The target was a DUF309 domain-containing protein from Shouchella. The site, approached by an antibody Fv, was a mostly helical surface with a few loop residues.

Target sequence: MYKQRYLDFLYYFHAKRDYFECHEVLEAEWKSVPKDKRASYWVTLIQLAVALYHERRGNIKGAAILYRRLLKRVPAEANALYELGINARALKQDMKARLAHLGSSCFEDYNLPLWDTALLAACQRHAGKSWCAPSNLADAQLIHKHILRNRNGQ

Starting antibody: VH: QVQLVQSGAEVKKPGSSVKVSCKASGGTFTDGYISWVRQAPGQGLEYLGEVDPSDGLTNYNKKFKGRVTITADKSTSTAYMELSSLRSEDTAVYYCARSLDSDSDIGSTLEYWGQGTMVTVSS VL: DVVMTQSPLSLPVTLGQPASISCRSSQSLVDSDGNPGLNWFQQRPGQSPRRLIYKATNRASGVPDRFSGSGSGTDFTLKISRVEAEDVGVYYCMQNLQPKPTFGQGTKLEIK

Backbone model:
């Protein structure tokens, strides 16, 4: 059984392409427990959303920094990502590829490699046609939404 | 070209541990996964887990949770599988297999196999 | 876990005749790009397994063209157009779509 905030993250990430809301919802989950009990894998997923936010806005340098951090964090957290229904092996390979081709092509949206078919089916049922829809690049409110680093305690 | 050479047969008592080595040659050791698969006498194949030698990323079969540890040593181009708390049903041939994954989000394809290591667990 | 079910489990065949082995999965083996995560292996007596087919239809390097794979979704088939003496052994299907690969029970091919 997956936490509701994680399901909300998957929706914002794949259906809305709203990386600000991805950050907000996972930060809320991350902070819902005492500091010494906080799971680092929520931070990893937040950083993935932030990397995509920067890449989509054309901040290639900022995106590269975060993809490099992800290449260290994902292997260290592989078992936890697995328990979230994410194929950590595939995620690592995808981040390597994105980093290697960063800035050499148009932005393409990213879909998490979800291995849990029940989770995937639930996400598809909830989002309908919106599941894995491309970013609406004409929506300036969405694209330039500010992810505030200090506002939510990081 | 790619070769995987495993350590020799082992006879172990219940409750002990075994560590099997798999030395890889041919190609670049860090380019691809090393997986472990076992086969009990007269039975089929069972995946134990795998490691990416480049960064230590592992994936384990949950059936063996807590009993299997898979590692890789870049300096010797050798992968290891350790199985603890051995039982008689762990008697099997243990294979390492190598997957040179360059083009897929799909899991390991087990392209190249070692010769196998017989582990016998008996009192 | 994805359960892989092979049939038949024992397959006696006359030299030079075709052989066909079925593999059925408990769930679809098609990834998001439409590629099937289904593989076939051959294990000759006393030897390690050898990969024959990957992505359901692609022959691995060095595998004779008398071996072919077909199928999609949940139903897959390995065919040998003309069985030779060296084909004796056990054949396994394996799915690698899920992070934990799983194998079929094996099909023992014997010459009559």
């Amino acid at each position: 059984m997956y936490k509701q905030r994680y399901l909300d993250f998957l929706y914002y990430f794949h259906a809305k392409r709203d990386y600000f809301e991805c950050h907000e919802v996972l930060e809320a989950e991350w902070k819902s427990v005492p500091k010494d009990k906080r799971a680092s894998y929520w931070v990893t997923l937040i950083q993935l959303a932030v990397a995509l936010y920067h890449e989509r806005r054309g901040n290639i340098k900022g995106a590269a920094i975060l993809y490099r951090r992800l290449l260290k964090r994902v292997p260290a957290e592989a078992n936890a990502l697995y328990e979230l229904g994410i194929n950590a092996r595939a995620l690592k390979q995808d981040m390597k590829a994105r980093l290697a081709h960063l800035g050499s092509s148009c932005f393409e949206d990213y879909n998490l490699p979800l291995w849990d078919t029940a989770l995937l089916a639930a996400c598809q049922r909830h989002a309908g046609k919106s599941w894995c829809a491309p970013s609406n690049l004409a929506d300036a409110q969405l694209i330039h939404k500010h992810i505030l680093r200090n506002r939510n305690g990081q | 070209q790619v070769q995987l050479v495993q350590s020799g047969a082992e006879v172990k008592k219940p409750g002990s541990s075994v560590k099997v080595s798999c030395k890889a040659s041919g190609g670049t050791f860090t380019d691809g996964y090393i997986s472990w698969v076992r086969q009990a006498p007269g039975q089929g194949l069972e995946y134990l887990g795998e490691v990416d030698p480049s960064d230590g990323l592992t994936n384990y079969n949950k059936k063996f949770k807590g009993r299997v540890t898979i590692t890789a040593d870049k300096s010797t181009s050798t992968a290891y599988m350790e199985l603890s708390s051995l039982r008689s049903e762990d008697t099997a041939v243990y294979y390492c297999a190598r997957s040179l994954d360059s083009d897929s989000d799909i899991g390991s394809t087990l392209e190249y196999w070692g010769q196998g290591t017989m582990v016998t667990v008996s009192s | 876990d994805v359960v892989m079910t092979q049939s038949p489990l024992s397959l006696p065949v006359t030299l030079g005749q075709p052989a066909s082995i079925s593999c059925r999965s408990s769930q679809s083996l098609v990834d998001s790009d439409g590629n099937p995560g289904l593989n076939w292996f051959q294990q000759r007596p006393g030897q390690s397994p050898r990969r024959l087919i990957y992505k359901a239809t692609n022959r691995a390097s060095g595998v004779p063209d008398r071996f072919s794979g077909s199928g999609s979704g949940t139903d897959f088939t390995l065919k040998i157009s003309r069985v030779e003496a060296e084909d004796v052994g056990v054949y396994y299907c394996m799915q690698n779509l899920q992070p934990k690969p799983t194998f079929g029970q094996g099909t023992k091919l014997e010459i009559k």

At the site, the basic R89 and K92 were joined by the acidic D94 and by nonpolar surface from P75, A78, Y82 and W115. Target residues carry no prefix, while H: and L: mark the antibody's heavy and light chains, each numbered sequentially. All structures and outcomes here were computed predictions, not experimental results.

## Candidate 1: H:D101Q

In CDR-H3, H:D101 formed a salt bridge with R89. The glutamine variant was predicted to engage the target far more strongly than the start, and became the working design.

H:Q101 held no steady contact, but the H:I106 backbone gained a hydrogen bond to N87. Since R89 already had H:E50 as a partner, shedding another acid may have let the loop settle better.

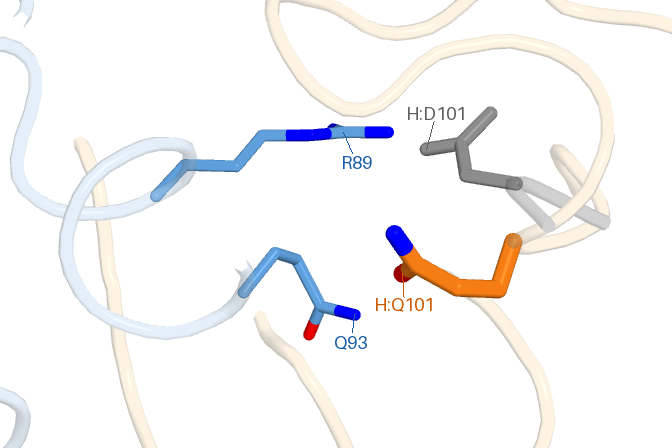
H:D101Q near R89 and Q93, with the old side chain gray, the new one orange and target residues blue. Only one of the repeated predictions is pictured each time, with dashes for its possible hydrogen bonds; the text follows the consensus of the predictions, so the two can differ.

## Candidate 2: H:S108D

H:S108 hydrogen-bonded to R89. With aspartate there, the binder was expected to fall far short of the working design, so serine stayed.

The complex could not be modelled reliably. A larger, charged group may have been hard to accommodate near R89 and its existing acidic partner.

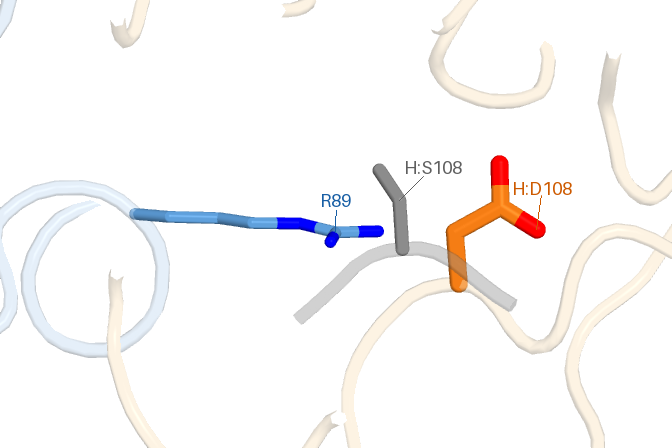
H:S108D beside R89.

## Candidate 3: H:D105R

H:D105 rested against Q93, close to the like charge of D94. The binder with arginine outbound the working design in the prediction, and replaced it.

H:R105 formed a salt bridge with D94, lay against A90 and made a backbone hydrogen bond to N87 as H:I106 lost its own. H:T58 and H:Y60 gained bonds to N79. Turning repulsion into attraction probably drove the gain.

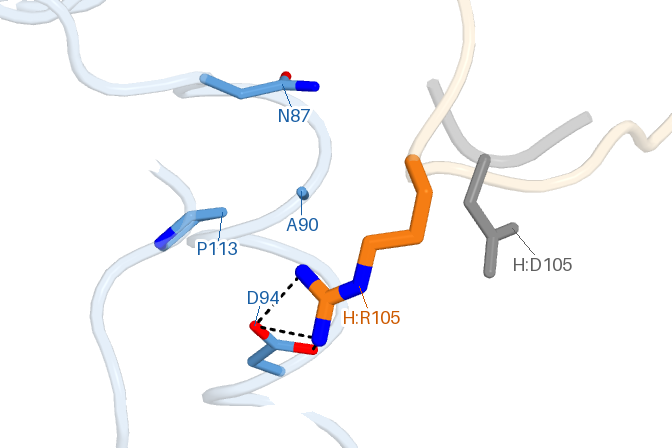
H:D105R with N87, A90 and D94, the old binder laid onto the new pose.

## Candidate 4: H:D55E

In CDR-H2, H:D55 touched P75 and K92 and paired with the lysine's charge. Glutamate was predicted to disfavor complex formation strongly and was dropped.

No dependable pose emerged. Because the charge was unchanged, the extra methylene probably spoiled a close fit.

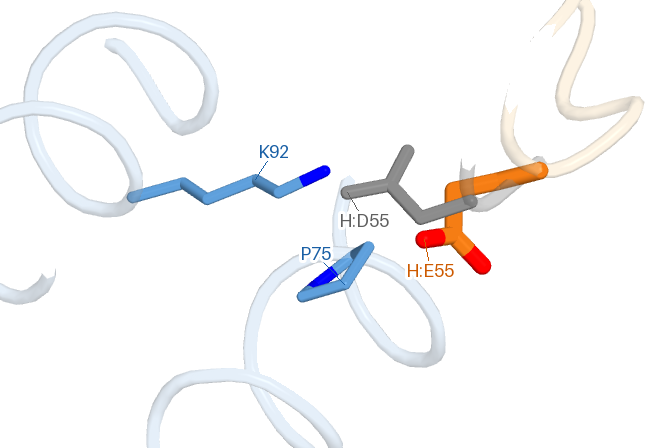
H:D55E beside P75 and K92.

## Candidate 5: H:T58A

H:T58 hydrogen-bonded to N79 through both backbone and side chain. The alanine variant's modelled binding was far weaker than the working design's, and threonine remained.

Alanine made no lasting contact, and the pose shifted, drawing H:D55 off P75 and K92 and H:L57 off A78. New CDR-H3 contacts did not compensate, suggesting that threonine helped seat CDR-H2.

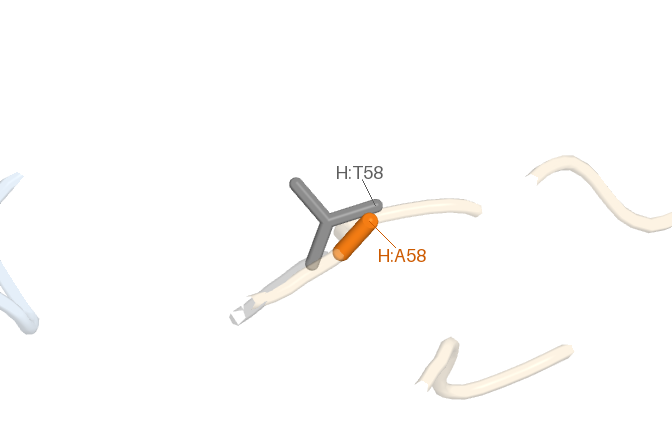
H:T58A, with the old binder laid onto the new pose and no target residue close enough to draw.

## Candidate 6: H:Y33Q, H:T58V, H:S108T

H:Y33 lay against R89 and, like H:S108, hydrogen-bonded to it, while H:T58 bonded to N79. With these mutations included, the binder was expected to trail the working design badly, and none was kept.

The pose was uncertain. Losing the aromatic ring or the H:T58 hydroxyl could have mattered, but the effects could not be separated.

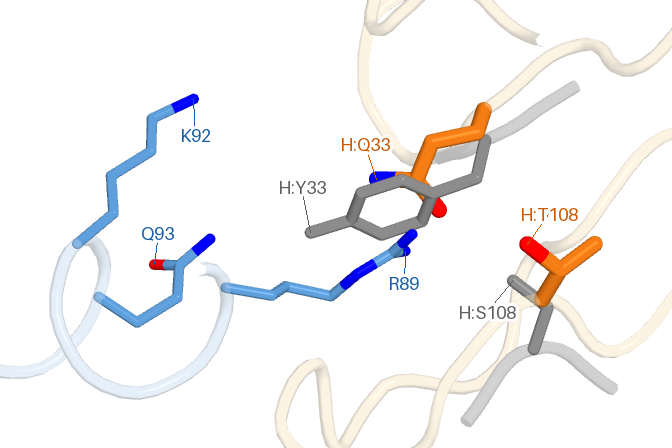
H:Y33Q and H:S108T near R89, K92 and Q93.

## Candidate 7: L:P99I

In CDR-L3, L:P99 nestled against Y82, N87 and W115. The binder with isoleucine underperformed the working design in the prediction, so proline stayed.

Isoleucine reached R89 but lost W115, and heavy-chain backbone bonds to N79 and N87 disappeared. Proline's compact, rigid ring probably suited this aromatic patch better.

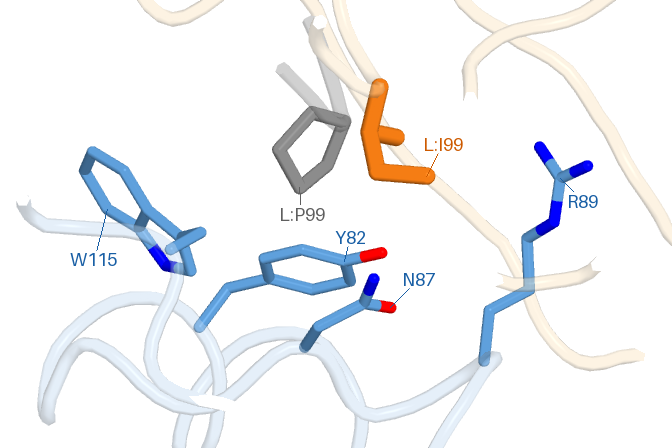
L:P99I among Y82, N87, R89 and W115.

## Candidate 8: H:Y33W

H:Y33, in CDR-H1, offered R89 both packing and a hydrogen bond. Tryptophan left predicted complex formation about unchanged and was not adopted.

It still lay against R89, although that hydrogen bond and those from H:T58 and H:Y60 to N79 vanished. An aromatic face against arginine seemed to matter more than the hydroxyl.

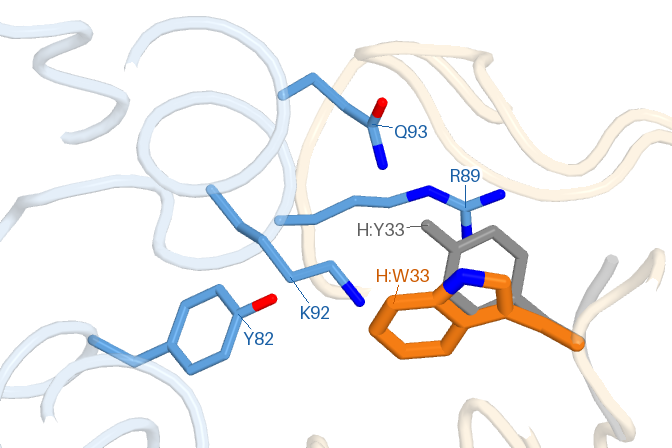
H:Y33W with Y82, R89 and K92.

## Candidate 9: H:S108G

This mutation removed the hydroxyl that bonded to R89. The glycine variant was computed to engage the target about as strongly as the working design, which stood.

Glycine had no stable contact, while H:L57 came back against R89. The serine's bond looked dispensable, so aspartate's earlier penalty more likely came from added charge or bulk.

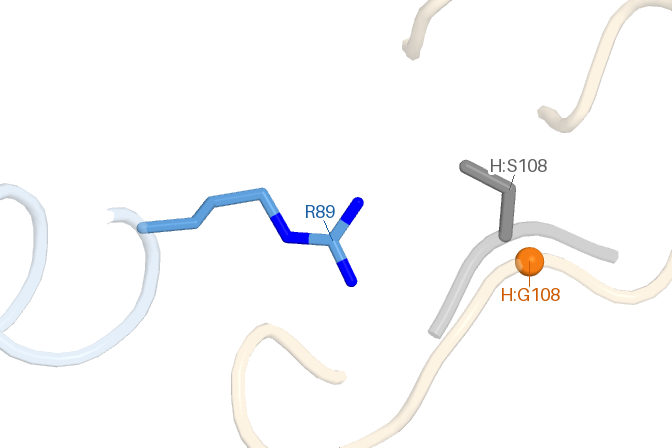
H:S108G beside R89.

## Candidate 10: H:S104I

H:S104 fitted against R89, A90 and Q93, its backbone bonded to N87. With isoleucine present, expected binding fell far below the working design's, so serine was retained.

Isoleucine touched only Q93, and the bonds from H:R105 to N87 and L:Q98 to W115 were lost. The branched side chain was probably too bulky for the space.

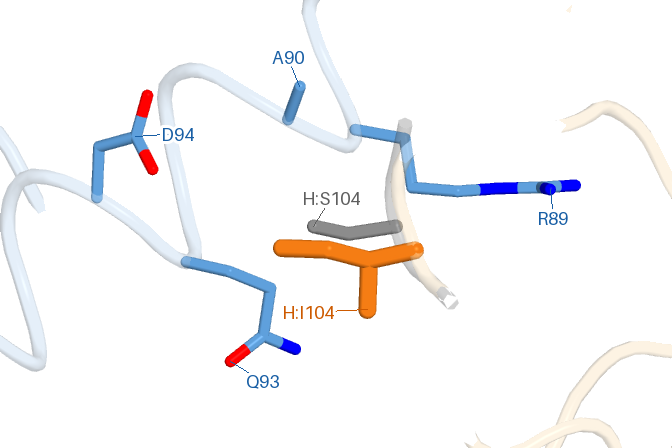
H:S104I with R89, A90, Q93 and D94.

## Candidate 11: L:S32K, L:P36N, L:K100I

None of the original residues touched the target consistently. The binder with all three mutations was predicted to outbind the working design and took its place.

L:I100 settled against Y82, while L:K32 and L:N36 made no steady contact. H:K62 replaced H:N59 against Y82 and H:Y33 bonded to K92, though backbone bonds to N79 were lost. Nonpolar packing on Y82 was a plausible contributor, but no variant isolated it.

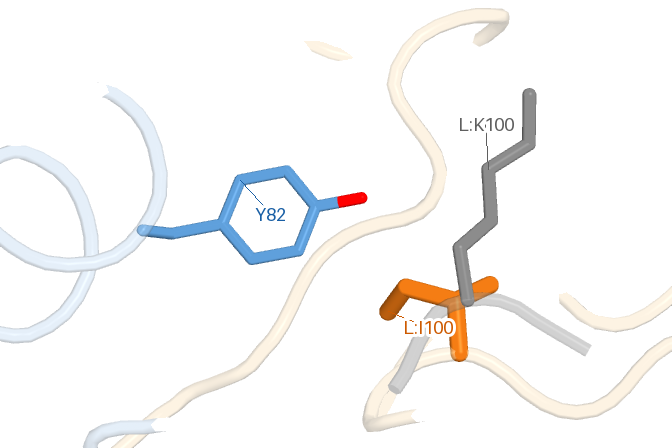
L:K100I beside Y82.

## Candidate 12: H:D52G, H:D55N, L:Q27T

Both aspartates formed salt bridges with K92, H:D55 also met P75, and L:Q27 grazed T117. Together the mutations were predicted to disfavor complex formation heavily, and were discarded.

H:G52 and L:T27 held no contact, H:N55 only brushed P75 and K92, and H:Y33 lost its bond to K92. Removing the lysine's acidic partners was the likeliest cause, though these mutations were not tried singly.

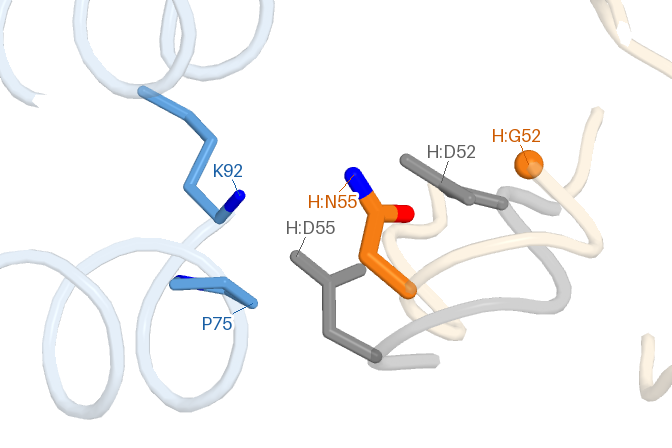
H:D55N and H:D52G near P75 and K92.

## Candidate 13: H:I106L, L:D33K, L:Q98F

The H:I106 backbone bonded to R89, L:D33 had no regular partner, and L:Q98 lay on W115 and bonded to its backbone. The variant's modelled binding was about as strong as the working design's, and it was set aside.

H:L106 skimmed R89, L:K33 stayed free and L:F98 leaned on T117. Gains and losses may have cancelled.

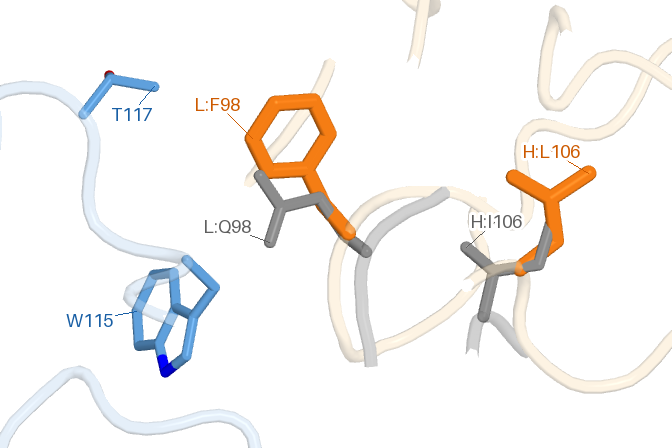
L:Q98F and H:I106L, with W115 and T117.

## Candidate 14: H:Y33A, H:D52P, H:R105S

H:Y33 contacted R89 and K92, H:D52 paired with K92, and H:R105 engaged A90 and D94. Carrying these mutations, the binder was expected to lag far behind the working design, which was retained.

No trustworthy pose was obtained. Stripping partners from R89, K92 and D94 at once could explain this, with each mutation's share unknown.

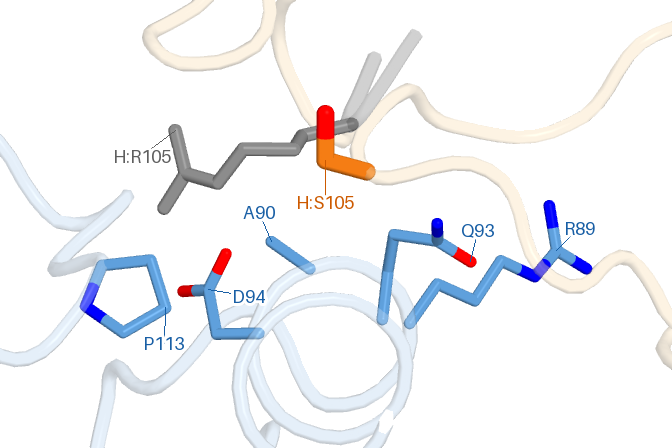
H:R105S near R89, A90, Q93 and D94.

## Candidate 15: L:Q27Y

In CDR-L1, L:Q27 made only glancing contact with T117. The binder with tyrosine roughly matched the working design in predicted binding and was not carried forward.

The ring rested more fully on T117, but this apparently peripheral contact added little.

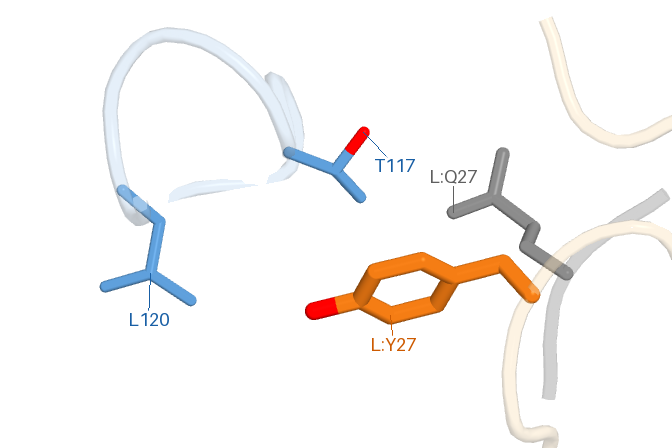
L:Q27Y near target residues T117 and L120.

## Candidate 16: H:Y33Q, H:N59Y, H:G107E

H:Y33 lay against R89 and bonded to K92. H:N59 brushed N79 and R89, and H:G107 grazed R89. The combination was computed to disfavor complex formation greatly and was rejected.

H:Y59 pressed against A78, Y82 and R89 and bonded to the backbone of A88 and R89. However, H:Q33 and H:E107 scarcely reached R89, and H:R105 lost its salt bridge with D94. Those losses may have outweighed the new contacts, though no single mutation could be blamed.

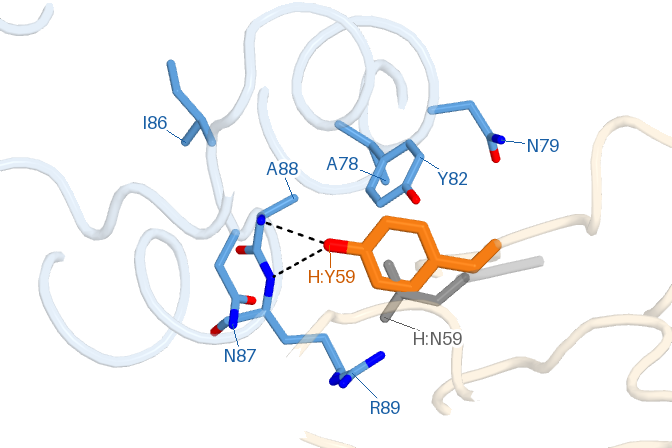
H:N59Y among A78, Y82, A88 and R89.

## Candidate 17: L:Q98Y

L:Q98 touched W115 and hydrogen-bonded to its backbone. The tyrosine variant was predicted to engage the target about as strongly as the working design, so glutamine stayed.

Tyrosine only skimmed W115 and T117, and H:S108 lost its bond to R89 while H:N59 replaced H:K62 against Y82. The contacts did not explain why this cost so little.

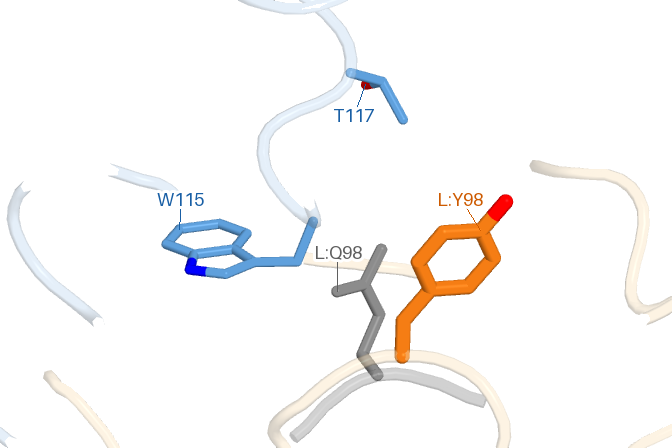
L:Q98Y beside W115 and T117.

## The final design and what the target favored

Candidate 11 was the best overall, with predicted binding far better than the start's. It carried H:D101Q, H:D105R, L:S32K, L:P36N and L:K100I.

Final sequence: VH: QVQLVQSGAEVKKPGSSVKVSCKASGGTFTDGYISWVRQAPGQGLEYLGEVDPSDGLTNYNKKFKGRVTITADKSTSTAYMELSSLRSEDTAVYYCARSLQSDSRIGSTLEYWGQGTMVTVSS VL: DVVMTQSPLSLPVTLGQPASISCRSSQSLVDKDGNNGLNWFQQRPGQSPRRLIYKATNRASGVPDRFSGSGSGTDFTLKISRVEAEDVGVYYCMQNLQPIPTFGQGTKLEIK

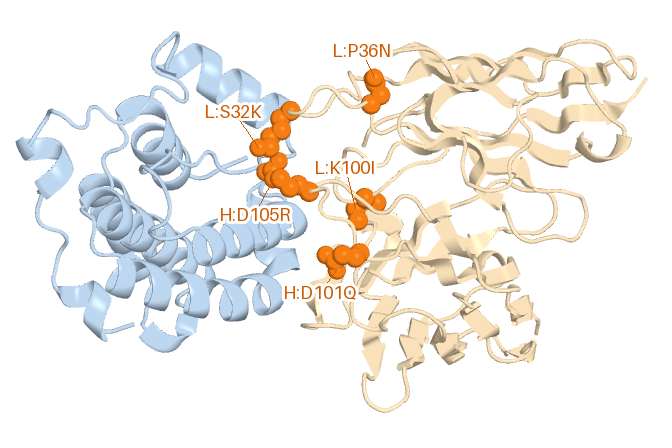
The final complex, with the target pale blue, the binder pale orange and side chains that differ from the start as orange spheres.

The predictions favored well-placed complementary charges: aspartates H:D52 and H:D55 for K92, H:E50 for R89, and H:R105 for D94. Within CDR-H3, they preferred neutral residues near R89, with glutamine at H:101 and small residues at H:104 and H:108.

Around those charges, they favored an aromatic ring at H:33 against R89, threonine at H:58, and proline at L:99 against Y82 and W115. H:L57 covered the P75 and A78 patch and L:I100 met Y82, although neither was tested alone. L:27 and L:98 accepted aromatic residues without a predicted gain.

The predictions argued against acids at H:101, H:105 or H:108, a longer acid at H:55, bulk at H:104, and combinations that removed the H:33 ring or the acids around K92.